A surface crowded with charged side chains poses a difficult problem: a binder must displace water from it and compensate for each polar group it buries. The target here is a MarR-type helix-turn-helix protein from Actinomycetes, and the site mixes arginines, carboxylates and nonpolar residues across helices, strands and loops.

Target sequence: MPADDAAELWKLNQRLLTRVMNAAAPQLEELGLETKEFFVLDEVDACKYPAELTRKLMLPKASVTTYLRNLVDSGLVRREIDESDLRRHRLMTTPEGQRVRAKALEALASEFSTMMARLDERDRSELRRMLLRLLETE

Starting nanobody: EVKLVESGGGLVQPGGSLRLSCAASGFTFDNYYRGWYRQTPGKQRDLVADITSKGYAYYGDSVKGRFTISRDNTKNTVYLQMNSLKPEDTAVYYCAAMSISGDGSIYWGQGTQVTVSS

Backbone model:
């Protein structure tokens, strides 16, 4: 694949992301979330420990620590004893955290849904498949 | 080394009050949440209360309105004020320091017995 083609596709992906994020920014601000705080909030239930969040999100450890502190202080994330190992606790979203996450995701999806309406159902299925393939770790 | 020392447990009649203290050393207070858990024989440790570095408190349902957690950052100490005590509150109470980062480490105190009985 020529390097110019990859660069062009990367720039298109960057424009897509920027448009969606700019459209969602007022709602995220109203919810009291920075974008990266939302990314942490969104992954908490899948990643039980802070180190797993750091690895999956590819964010600096200090940043993840700061975002987690803010989310816990806001009542969106809680820590719970790991019943299988009393020396550890695990992260989980609270009911308020789940509500805030859902609203934030709606805001992010709103502009993207308008853009997706330009695609038929087959193209949408293909886009999902291609995105998942690009994100495979094999 | 992280060290947690509980004090203030004892025997009290129903309706009475106790104040538990947990002094900590060996860590930066900003990096840890502090809390109280309790355990009766044969059961898992239940959350009683925890408190963030900024002072936001969370309580287990069975103690809301009766217990108050607080912290004194200058003494690196957390307190649990227990009012309107019931026989069901009888347990070993453990203080905990819970890491904000890394692998989710918890440090425990040795526990202090609280007995609510006539």

Every structure and binding outcome below is computed, and none is measured. Each mutant carries substitutions in the nanobody and is compared with the parent, the best design so far.

The first mutant combines Y33Q, D103E, S105T and I106V. In CDR1, Y33 rests against target V72. In CDR3, the D103 backbone hydrogen-bonds to target R88, S105 grazes target R87 through H89, and I106 lies along that stretch, pairing backbones with R87. This mutant should bind less avidly than the parent, by prediction. It has no reliable modelled placement, so no single substitution can be blamed.

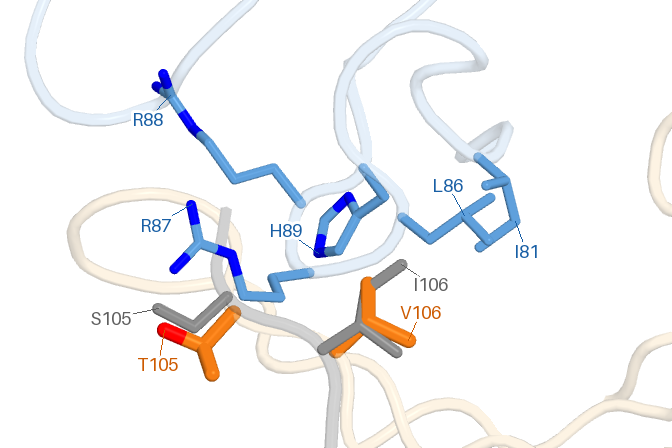
I106V and S105T near target R87, R88 and H89, with old side chains gray, new ones orange and target residues blue. Throughout, dashed lines are the polar contacts of just the one model drawn; the text goes by what most predictions agree on, which may be fewer bonds.

The next mutant joins D103E to T52S and K54N in CDR2, where T52 and K54 both touch target D73, T52 with a hydrogen bond. According to the prediction, this variant binds better than the parent. E103 forms a salt bridge with target R88, while S52 and N54 make little contact. Binder Y33 gains hydrogen bonds to target D73 and the R69 backbone. The longer carboxylate arm may help, although its effect is not isolated. All three substitutions are carried forward.

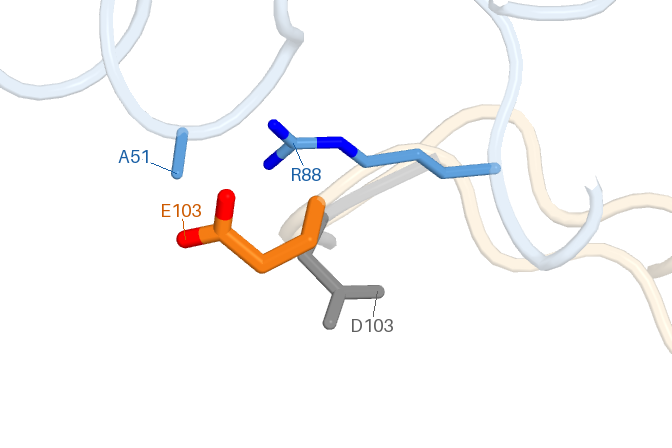
D103E beside target A51 and R88.

Y33Q alone replaces the tyrosine that makes those hydrogen bonds and leans on target R69, V72 and R79. It is expected to weaken binding. Q33 touches target R79 and bonds to its backbone, but binder D50 loses its salt bridge to that arginine. In this setting, glutamine probably cannot replace the ring's broad contact.

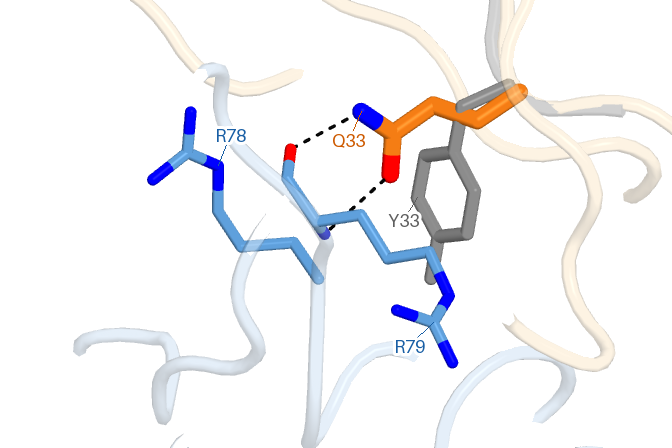
Y33Q near target R78 and R79, with the old binder laid onto the new pose.

G102F replaces a CDR3 glycine whose backbone bonds to that of target A51. The model says it greatly weakens the interface. No dependable pose emerges; perhaps the loop, as arranged in this parent, has no room for a ring.

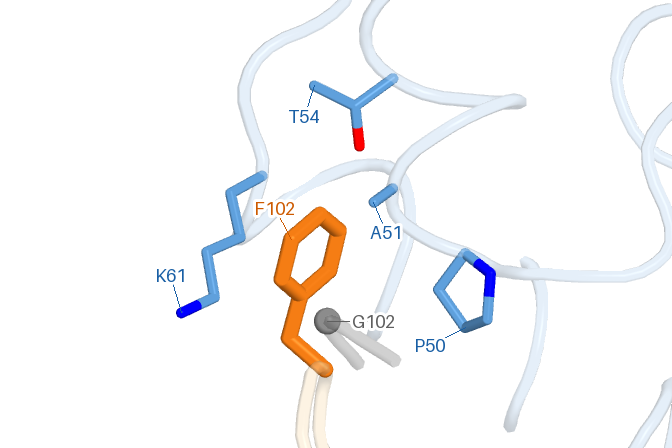
G102F with target P50, A51, T54 and K61.

G102W puts tryptophan at the same contact with target A51. This mutant is predicted to bind far less avidly than the parent. Its placement is also uncertain, and the same crowding may apply.

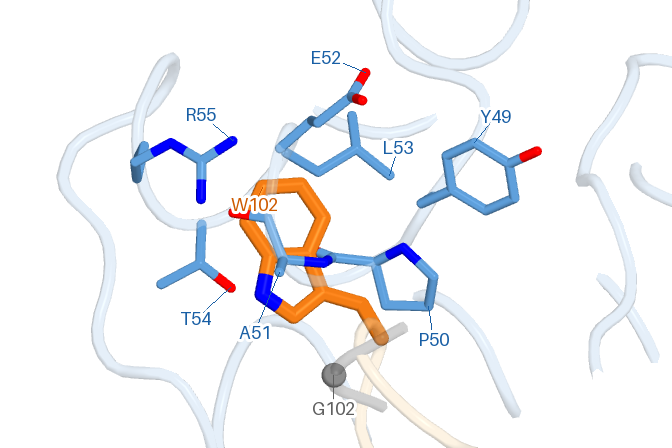
G102W laid onto the earlier pose, beside target Y49 through R55.

Y33M, S99N and S101E alter the CDR1 tyrosine, a serine whose backbone bonds to target H89, and another that skims target P50, K61 and T65. According to the prediction, this variant binds far worse. Methionine cannot reproduce the tyrosine's hydroxyl bonds, but without a credible pose the cause stays open.

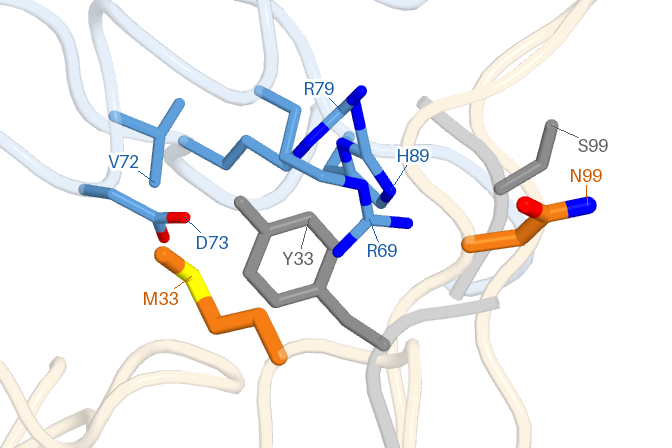
Y33M and S99N with target R69, V72, D73, R79 and H89.

S52W, S101T and S105R enlarge three serines that lightly brush the target, near its D73, K61 and R88 respectively. The combination is expected to weaken binding sharply. The complex is poorly defined; the indole's bulk, or an added positive charge near target arginines, could be responsible.

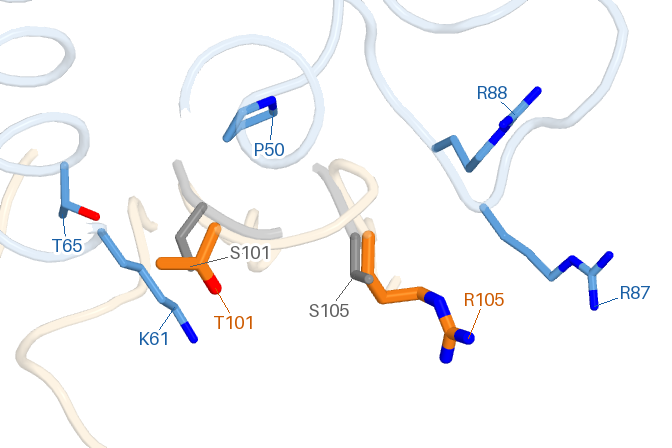
S101T and S105R with target P50, K61, T65, R87 and R88.

Next come N54D, I100D, S105T and I106V. N54 grazes target R69, I100 contacts target L68 and R79, and S105 and I106 border target R87 through H89. The model says this set greatly weakens the interface. Lost nonpolar contact is a plausible cause, but there is no trustworthy geometry to support it.

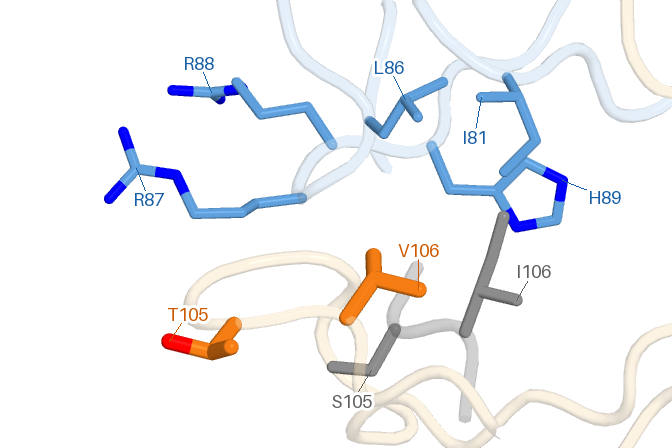
I106V and S105T beside target I81 and L86 through H89.

M98F replaces a CDR3 methionine that only just reaches target R79 and H89. As modelled, the mutant should bind less avidly than the parent. Yet F98 settles against both residues, and binder N54 gains a hydrogen bond to target D73. The contacts do not explain the decline.

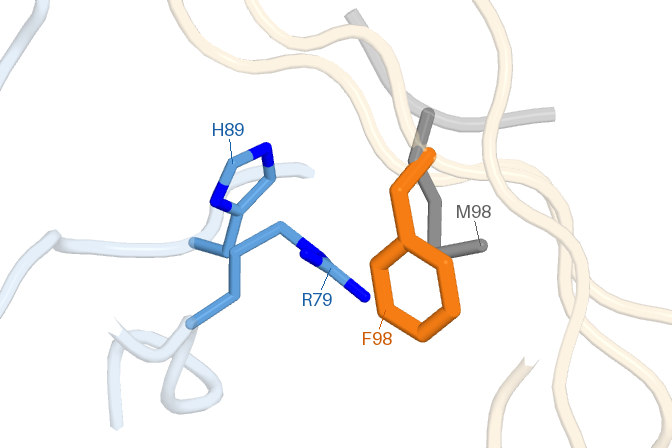
M98F with target R79 and H89.

Another mutant combines Y33Q, S53R, M98F and G102F. In the parent, S53 of CDR2 hydrogen-bonds to target R69, Y33 covers target R69, V72 and R79, M98 skims target R79 and H89, and G102 bonds to target A51. According to the prediction, this variant binds better, and it becomes the parent.

The nanobody shifts its pose. F102 now lies among target T65, L68, R69, V72, R79 and L91, including surface that the tyrosine had covered. Q33 bonds to the target R79 backbone, and F98 spreads over target R79 through I81 and H89. R53 forms a salt bridge with target D73, despite approaching the like charge of target R69. Y33Q, M98F and G102F are each unfavorable alone, so their effects depend on context. One plausible reading is that removing the tyrosine frees a place for F102.

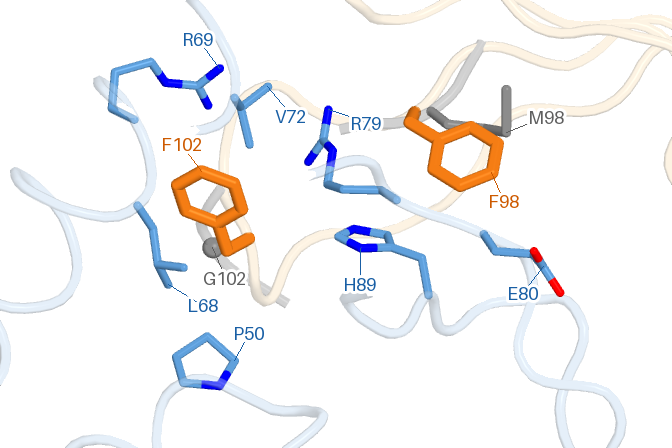
G102F and M98F near target L68, V72, R79 and H89, with the old binder laid onto the new pose.

I100D changes a residue that now bonds through its backbone to target R69. It is expected to improve binding. D100 keeps that bond, while binder E103 gains contact with target P50 and binder F102 loses target L91. A carboxylate may suit the nearby arginines, though it forms no modelled salt bridge. The substitution is retained.

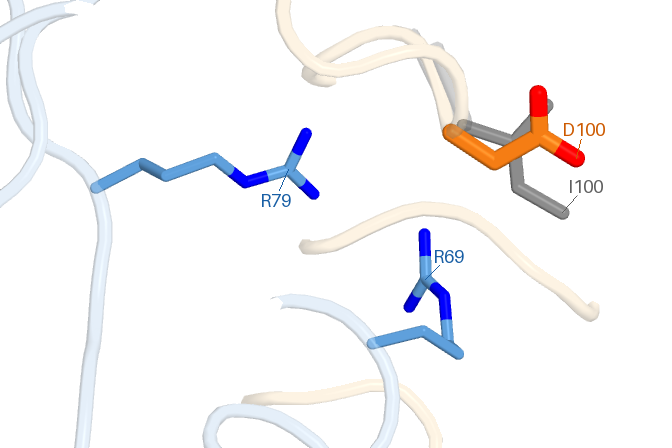
I100D with target R69 and R79.

D50W replaces the CDR2 aspartate now paired with target R78. The model says it severely weakens the interface. W50 lies against target V72 and R78, but the salt bridge is gone and binder Q33 loses its hold on target R79. Added nonpolar contact apparently cannot repay these losses.

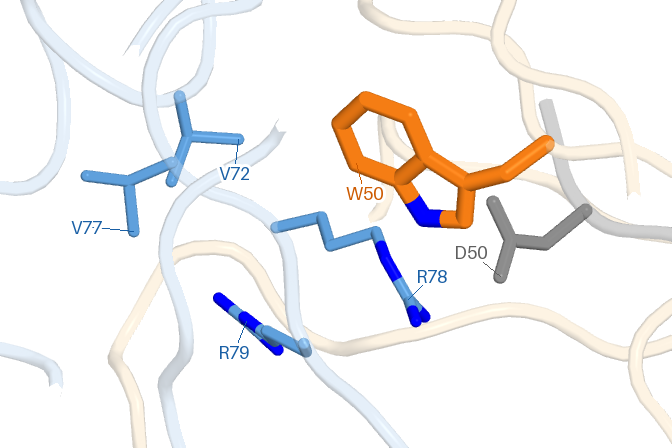
D50W with target V72, V77, R78 and R79.

R53S, Y56A, Y58T and D100E come together. R53 pairs with target D73, Y56 covers target S74 and G75, Y58 meets target R78 and P95, and the D100 backbone bonds to target R69. The mutant is predicted to bind far less avidly. No convincing pose is found, but trimming three CDR2 side chains probably removes useful contact.

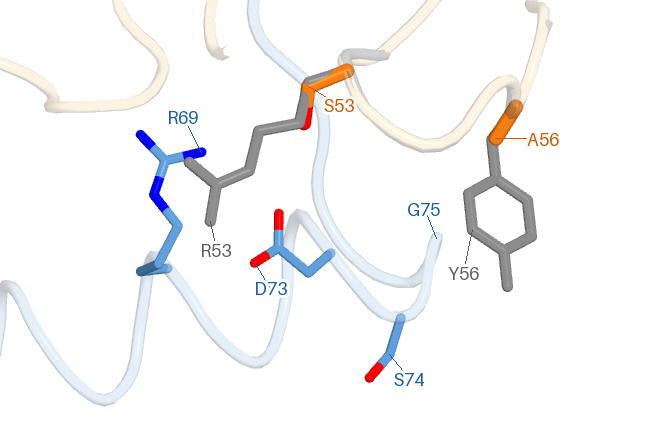
Y56A and R53S laid onto the earlier pose, near target R69, D73, S74 and G75.

S99Q, E103V and I106D all lie in CDR3. The S99 backbone bonds to target R79, E103 now pairs with target K61, and I106 nestles against target I81 and R87 through H89. According to the prediction, this variant binds far worse. Its geometry is unresolved; removing a salt bridge and putting charge in place of a nonpolar contact could both be costly.

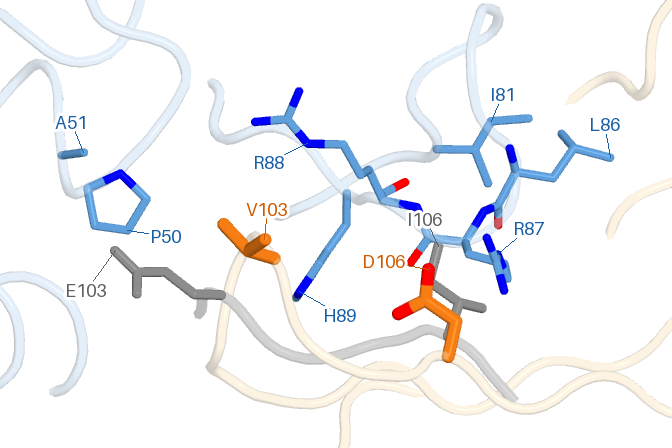
I106D and E103V laid onto the earlier pose, near target P50, I81 and R87 through H89.

D50W, Y58D, D100Y and S105Q alter the two partners of target R78, the aspartate bonded to target R69, and a serine grazing target R87. Together they are expected to weaken binding greatly. W50 touches target G75, R78 and T94, Y100 meets target R69, and Q105 hydrogen-bonds to target R87. However, D58 scarcely reaches target P95, and framework Y37 and L47 lose contact with target E80. The missing salt bridge probably contributes, as with D50W alone.

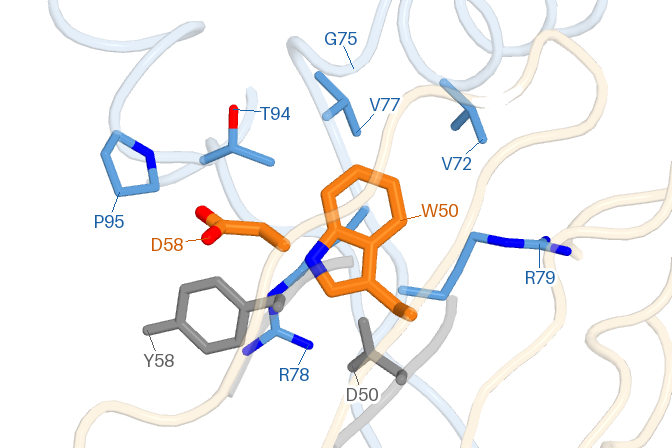
D50W and Y58D with target G75, R78, T94 and P95.

The best design overall carries Y33Q, T52S, S53R, K54N, M98F, I100D, G102F and D103E. It is predicted to bind far better than the starting nanobody, with moderate confidence in the modelled interface.

Final sequence: EVKLVESGGGLVQPGGSLRLSCAASGFTFDNYQRGWYRQTPGKQRDLVADISRNGYAYYGDSVKGRFTISRDNTKNTVYLQMNSLKPEDTAVYYCAAFSDSFEGSIYWGQGTQVTVSS

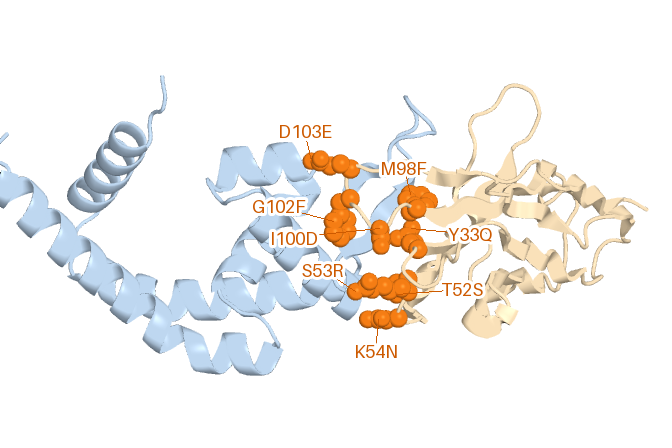
The final complex, with the target pale blue, the binder pale orange and side chains that differ from the start as orange spheres.

For this target, the predictions favor nonpolar CDR3 contacts supported by complementary charges. Binder F102 covers the target helix around L68 and V72, while binder F98 and I106 cover target I81 and H89. The two phenylalanines are favored as a set with Q33 and R53, not singly. Carboxylates at binder positions 50 and 103 pair with target R78 and K61, binder R53 pairs with target D73, and aspartate is preferred to isoleucine at binder position 100 in this pose. Binder Y37, Y56, Y58 and W108 extend the aromatic contact. The predictions disfavor tryptophan at position 50, bulk at 102 without the accompanying substitutions, and combinations that strip the CDR2 tyrosines or put charge at 106.